# Shaping a nanobody against a Fis family transcriptional regulator

The target is a Fis family transcriptional regulator from Burkholderiaceae.

Target sequence: MSKRRRHRGRPARETGALPSVIRFSRGAELQLQLVPHVELEKLRDGTATEESWHTLAFRINVGQMLAQQHFAHAGDVLDAMARGVVAVAEVGKRFRRVGRFGCTGDEFRAIGAALTLTDDMQEATTRRQQLHATQTVYALATQRGAAATGELLPTRHA

Starting nanobody, numbered sequentially along its chain: EVQLQESGGGLVQAGGSLRLSCAASGRTFSTLGMGWFRQAPGKEREFVAEIRRLSGKTYYADSVKGRFTISRDNAKNTVYLQMNSLKPEDTAVYYCAAMDVTSGRYDYWGQGTQVTVSS

Here is the predicted structure of the unmutated complex.
Amino acid sequence: MSKRRRHRGRPARETGALPSVIRFSRGAELQLQLVPHVELEKLRDGTATEESWHTLAFRINVGQMLAQQHFAHAGDVLDAMARGVVAVAEVGKRFRRVGRFGCTGDEFRAIGAALTLTDDMQEATTRRQQLHATQTVYALATQRGAAATGELLPTRHA
Amino acid sequence: EVQLQESGGGLVQAGGSLRLSCAASGRTFSTLGMGWFRQAPGKEREFVAEIRRLSGKTYYADSVKGRFTISRDNAKNTVYLQMNSLKPEDTAVYYCAAMDVTSGRYDYWGQGTQVTVSS
């Protein structure tokens, strides 16, 4: 019963401020940002579906597009987004190989950081820029067969 | 690594104001944003305020909205928390924290500064 956490003096999973603050900022925008974070938790707790994975992959690729188009000067942002794209792709590849969705701790953190960056970039860009990035990712996904790809744009190898 | 140092805490009367500062050093370009948390004796640490790196968007706990303002000075790598209309229940150790860009979590923490609001 008791305390489930015995880590570095702060709850590892209970920095909670970020999700609660984001979740109630704006109506429809709340839902657009909230859903991917919820789907990421499902990868960790073993309840993710193929739809969960597609949601994450799509959102992360939108963030990668925004980063490349509007934040190309921020190398650490580009690197973090690339790590998120690679991580979500590896989750998908693993699912195709072994039939289960799950992620490593490093993958969870990389995908989470990428989702957070995507939310921040969404707040730092115009609706036209966001729509263009979203439409581009959607077109690429439908052209390439979404089930086969968690990585729609070239990434830098780390 | 990012290193964080808080300052500006102290004793203040209810209704008064205080400004906390958090100086960041090291690899500060590696953060997604910075925030303030607080912990009163016998309570869990709680979120107070956050400012995001790229957009500058700010977020506040409901208990401090309208009274506290987070801001930053990028030239000084410093984040501020202006605390107005202070109440005894604001008494806590206040921690500055930074989100690591690679993990997306608050991985870097200052040592904290005491704020005491007397009746």

All structures and binding outcomes here come from computation, and none has been measured.

## CDR2 and CDR3 side chains

The variant with Ser55Tyr and Met99Trp is predicted to be a far worse binder than the starting design, which stays the parent sequence. Binder Ser55 hydrogen-bonds to target Asp120 and rests against target Glu123 and Ala124, while binder Met99 has no stable contact. The variant finds no reliable pose. Tyrosine may crowd the serine's niche, but either swap could be responsible.

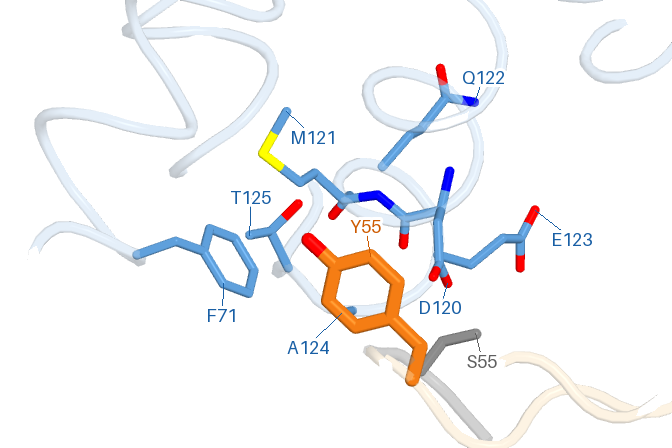
Ser55Tyr, overlaid on the earlier pose near target Asp120, Glu123 and Ala124, with the old side chain gray, the new one orange and target residues blue. In every panel, a dashed line is a polar contact in that particular model; a bond that most other predictions lack is treated as absent in the text.

Arg105Tyr makes the nanobody bind better in the prediction, and it enters the parent sequence. The CDR3 arginine only grazes target Thr15 and Phe108, whereas tyrosine lies against target Arg13. The pose shifts, bringing binder Leu32 onto target Ala113 and binder Phe47 onto target Phe24. A neutral ring plausibly suits this arginine-rich stretch better than another positive charge.

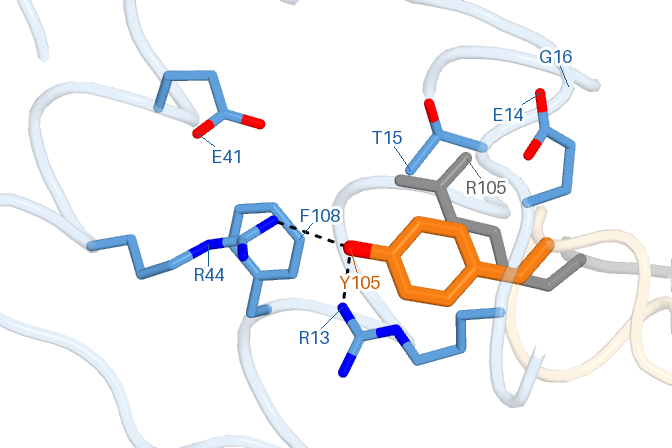
Arg105Tyr near target Arg13, Glu14, Thr15 and Phe108.

## Along CDR2

If the binder takes on Lys57Arg, its engagement is expected to be impaired, so lysine stays. Arginine keeps the lysine's packing and salt bridge with target Glu123 and adds a bridge to target Glu29 as the pose moves. These contacts do not explain the decline.

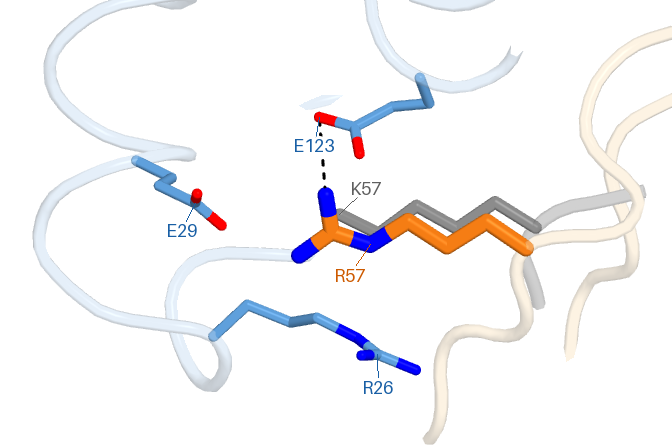
Lys57Arg near target Arg26, Glu29 and Glu123.

The Tyr59His variant is modelled as a worse binder than the parent sequence and is dropped. Neither ring touches the target steadily, so the effect appears indirect. In the shifted pose, binder Val101 reaches target Asp76, but binder Ser30 loses its hydrogen bond and packing there, and binder Leu32 leaves target Ala113.

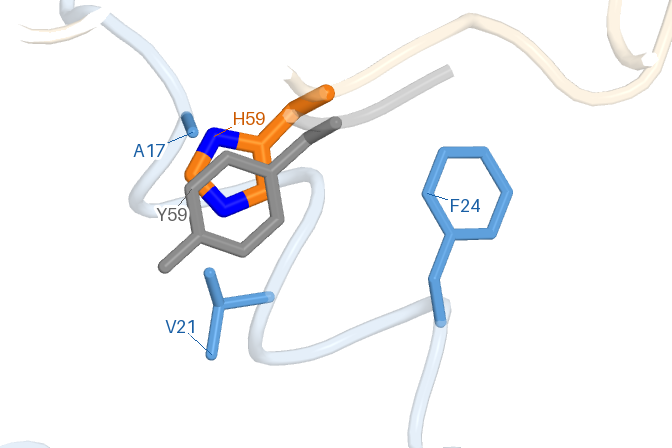
Tyr59His near target Ala17, Val21 and Phe24.

Arg52Tyr weakens predicted binding and is not kept. Both side chains lean on target Asp120, but the nanobody moves, and binder Ser30, Phe47 and Lys57 lose their packing against target Asp76, Phe24 and Glu123, respectively. Arginine's positive charge may help position the loop over this acidic patch.

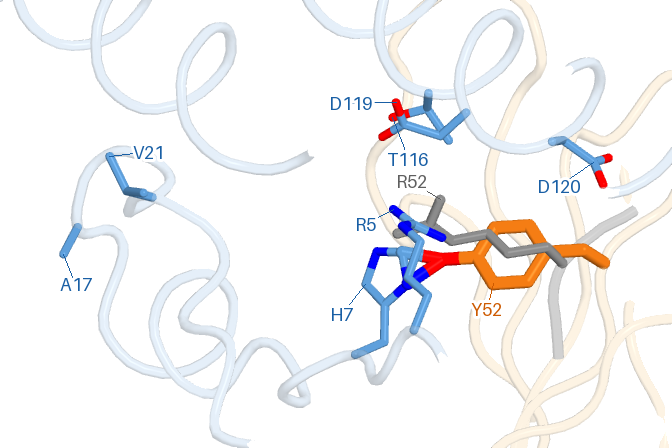
Arg52Tyr near target Thr116, Asp119 and Asp120.

## The loops around the target's helices

With Lys57Tyr and Val101Phe, engagement is expected to be severely impaired, and neither swap is retained. The first removes the charge that pairs with target Glu123. The second puts a large ring where valine skims target Asp76, Ala80, Arg83, Ala113 and Leu117. No dependable pose emerges, and lost attraction cannot be separated from possible crowding.

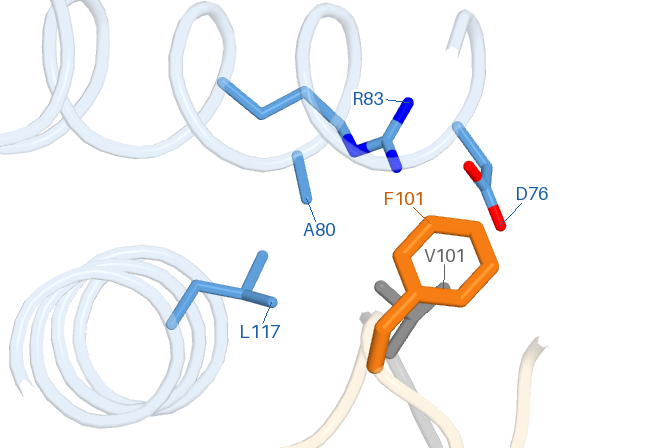
Val101Phe near target Asp76, Ala80, Arg83 and Leu117.

The Met99Asn variant is computed to be a far worse binder than the parent sequence, so methionine remains. Neither residue holds a target contact, yet binder Ser30 loses packing with target Asp76, as does binder Leu32 with target Ala113. Methionine may support the shape of CDR3 in a way that a short polar side chain cannot.

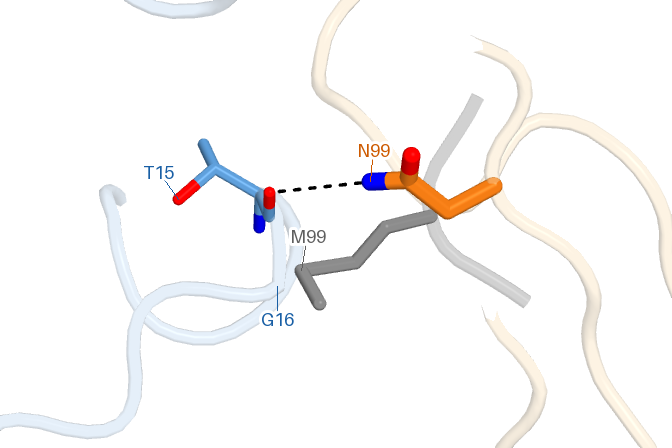
Met99Asn near target Thr15 and Gly16.

Leu32Asn and Gly56His together make the nanobody bind worse in the model and are set aside. In CDR1, leucine covers target Ala113, Thr116 and Leu117, while asparagine reaches only Leu117. Histidine loses the glycine's faint touch on target Asp120, and binder Ser30 stops packing against target Asp76. Reduced hydrophobic coverage is a reasonable explanation, though neither swap is tested alone.

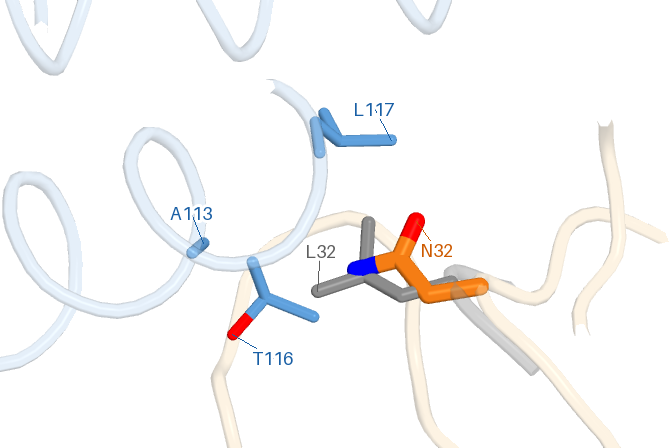
Leu32Asn near target Ala113, Thr116 and Leu117.

If the binder acquires Gly104Asp, its predicted engagement suffers, so glycine stays. Glycine just brushes target Ala113, whereas aspartate meets target Gly112 and Thr116. Binder Glu50 also gains target Val21, and binder Val101 gains target Asp76 and Ala80. However, binder Ser30 loses its hydrogen bond and packing with target Asp76, and binder Leu32 leaves target Ala113. Those losses, or reduced loop flexibility, may outweigh the gains.

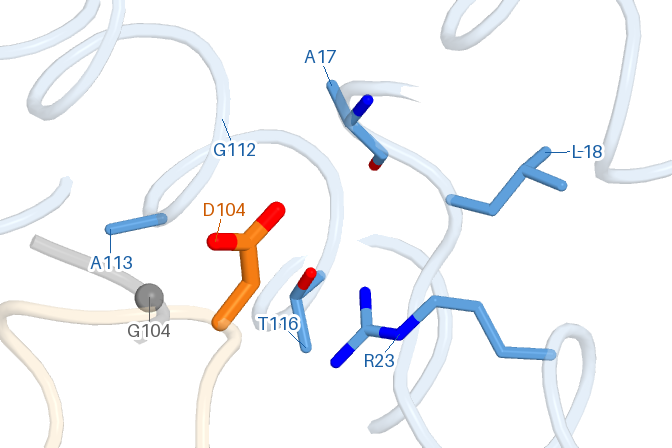
Gly104Asp near target Gly112, Ala113 and Thr116.

The variant pairing Ser55Tyr with Tyr106His is predicted to be a far worse binder and is discarded. Binder Tyr106 has no stable contact to lose, whereas binder Ser55 hydrogen-bonds to target Asp120. Once again a design carrying Tyr55 has no convincing pose, which casts suspicion on that swap without isolating it.

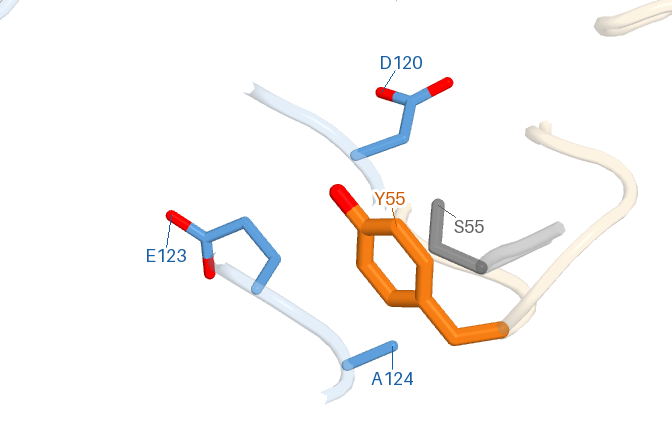
Ser55Tyr near target Asp120, Glu123 and Ala124.

Val101Ile improves computed binding and joins the parent sequence. Where valine makes only glancing contact, isoleucine settles against target Asp76, Ala80 and Leu117 in an adjusted pose. Its extra carbon probably fills a small gap between the target's helices.

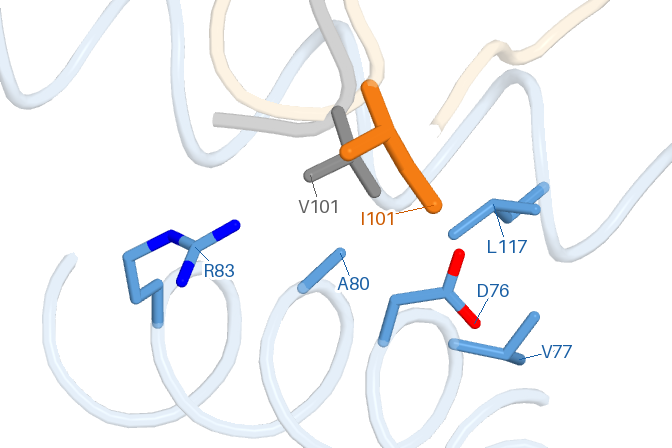
Val101Ile near target Asp76, Ala80 and Leu117.

With Ser55Gly, engagement is expected to be greatly impaired, so serine is retained. Glycine removes the side chain from a residue that hydrogen-bonds to target Asp120 and nestles against target Glu123 and Ala124, and no reliable pose remains. Together with the tyrosine variants, this suggests a niche that needs a small polar side chain.

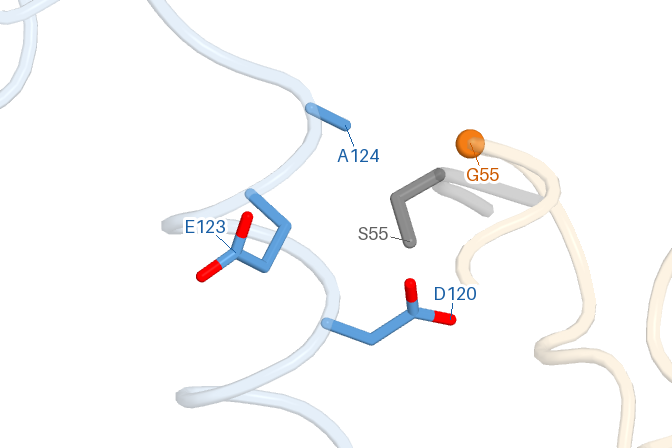
Ser55Gly, overlaid on the earlier pose near target Asp120, Glu123 and Ala124.

## The flanks of CDR3 and CDR2

The variant with Tyr105Glu and Tyr108His is modelled as a better binder and becomes the parent sequence. Binder Tyr105, by now lying against target Glu14 and Arg109, gives way to a glutamate touching only Arg109. Binder position 108 has no steady contact before or after. As the pose shifts, binder Phe37 meets target Glu14, binder Glu50 hydrogen-bonds to the backbone of target Ala17, and binder Tyr59 rests on that alanine. A negative charge may suit the nearby arginine, but the credit belongs to the pair of swaps.

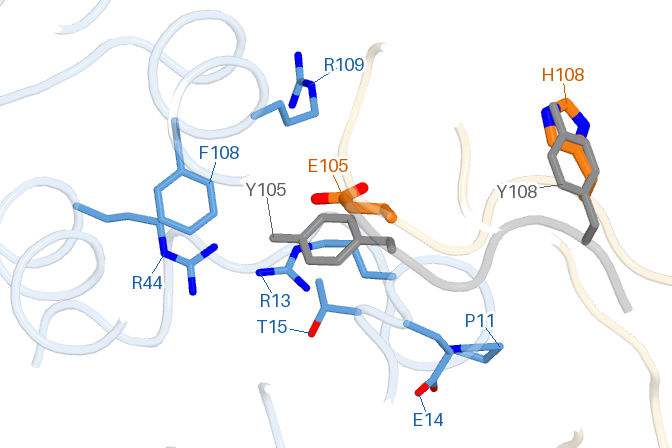
Tyr105Glu and Tyr108His near target Arg13, Glu14 and Arg109.

On this parent sequence, Lys57Arg makes little difference to predicted binding and is not adopted. Lysine now simply lies against target Glu123, and arginine forms a salt bridge with it. The same swap was unfavorable earlier, so its effect seems to depend on the surrounding sequence and pose.

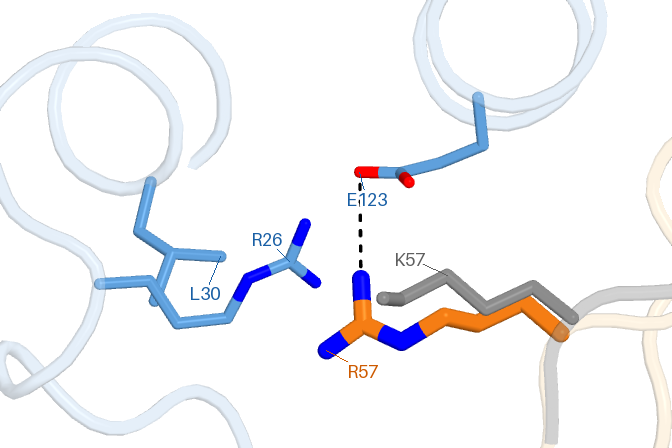
Lys57Arg near target Arg26, Leu30 and Glu123.

If the binder takes on Glu105Asp, its engagement is expected to be roughly preserved, and glutamate stays. The shorter acid loses target Arg109, and binder Phe37 parts from target Glu14. Neither contact therefore looks essential.

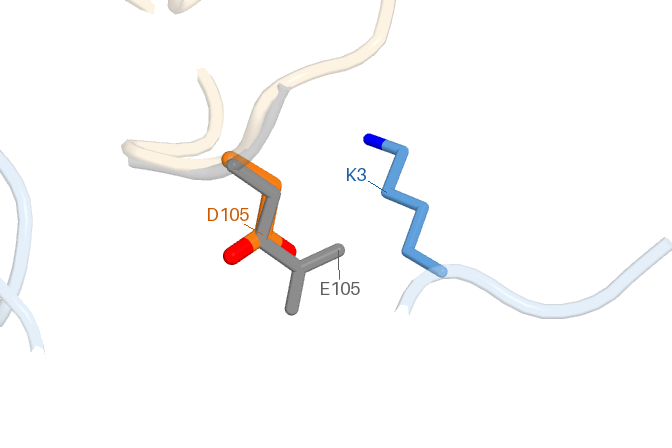
Glu105Asp near target Lys3, with the old binder overlaid on the new pose.

The variant with Glu50Tyr and Tyr59Met is computed to be a worse binder and is dropped. Both original residues touch target Ala17, and neither replacement keeps a stable contact. Binder Phe37 and Tyr106 lose packing with target Glu14, the latter also with target Gly16, while binder Lys57 approaches the like charge of target Arg26. The nanobody appears to lose its hold on the target's N-terminal loop.

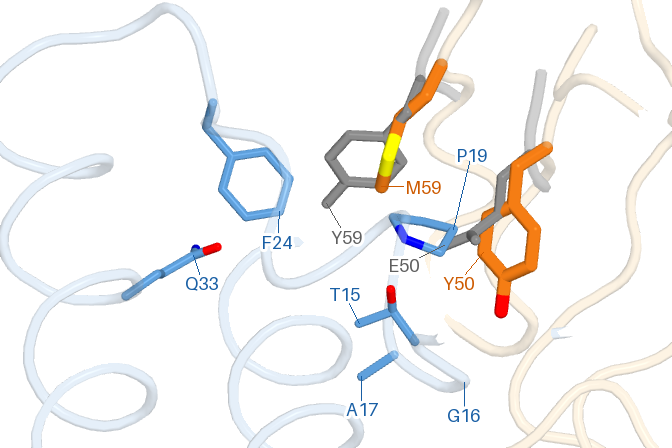
Glu50Tyr and Tyr59Met near target Gly16, Ala17 and Phe24.

Arg52Asp with Ile101Thr makes predicted binding far worse, and neither is carried forward. Aspartate puts a negative charge where arginine lay against target Asp120. Threonine puts a smaller, polar group where isoleucine met target Asp76, Ala80 and Leu117. Repulsion, poorer packing or both could account for the absence of a credible pose.

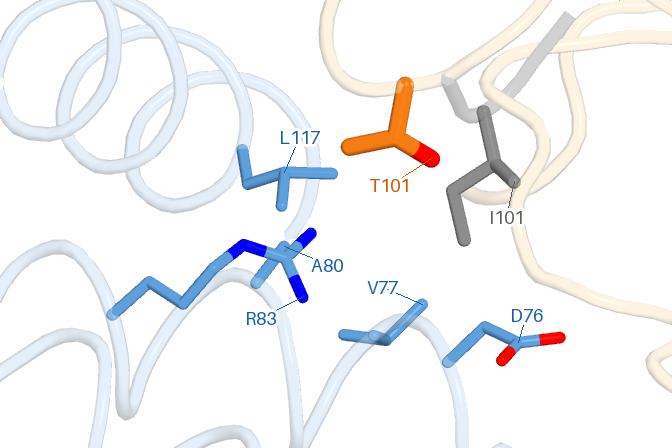
Ile101Thr near target Asp76, Ala80 and Leu117.

With Glu50Asp and Tyr106Val, engagement is expected to be impaired, so the parent sequence stands. Aspartate loses the glutamate's hydrogen bond to target Ala17, perhaps for lack of reach. Binder Tyr106 now shares a backbone hydrogen bond with target Glu14 and lies against it and Gly16, whereas valine meets target Leu18 instead. Binder Phe37 and Trp109 also leave target Glu14, and binder Tyr59 leaves target Ala17.

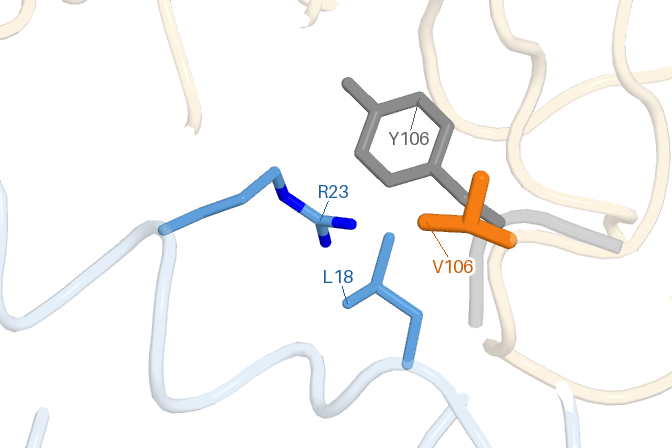
Tyr106Val near target Leu18 and Arg23, with the old binder overlaid on the new pose.

## The whole interface

The best design carries Val101Ile, Arg105Glu (by way of tyrosine) and Tyr108His. It is predicted to bind far better than the starting nanobody, with a confidently modelled interface.

Final sequence: EVQLQESGGGLVQAGGSLRLSCAASGRTFSTLGMGWFRQAPGKEREFVAEIRRLSGKTYYADSVKGRFTISRDNAKNTVYLQMNSLKPEDTAVYYCAAMDITSGEYDHWGQGTQVTVSS

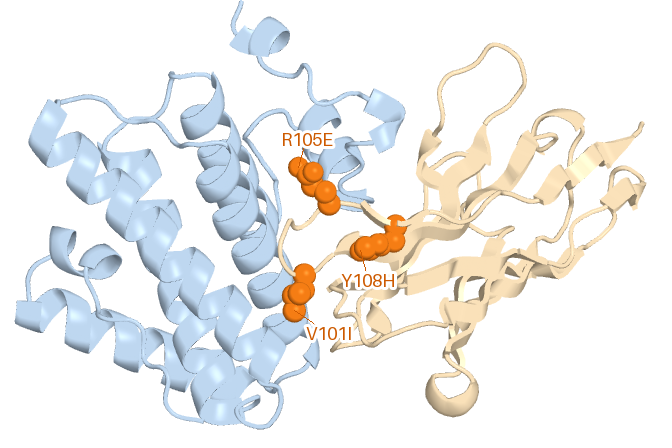
The final complex, with the target pale blue, the binder pale orange and side chains that differ from the start as orange spheres.

On the target's helices, the predictions favor aliphatic packing bordered by polar contacts. Binder Leu32 and Ile101 cover the surface around target Leu117, and binder Leu54 lies against target Phe71 and Val77. Target Asp120 pairs with the binder's small, hydrogen-bonding Ser55, with Arg52 alongside. Target Asp76 takes a hydrogen bond from binder Ser30 and a salt bridge from binder Arg53.

Along target Glu14 to Ala17, the predictions favor the reach of binder Glu50 and aromatic side chains such as Tyr59 and Tyr106. Either acid serves at binder position 105, and Met99 is worth keeping despite having no steady contact.

They argue against glycine at binder position 55, aspartate at 104 and replacing Arg52. Less certainly, because the swaps come in pairs, they also disfavor bulk at 55, a polar residue at 32, and an aromatic or polar one at 101.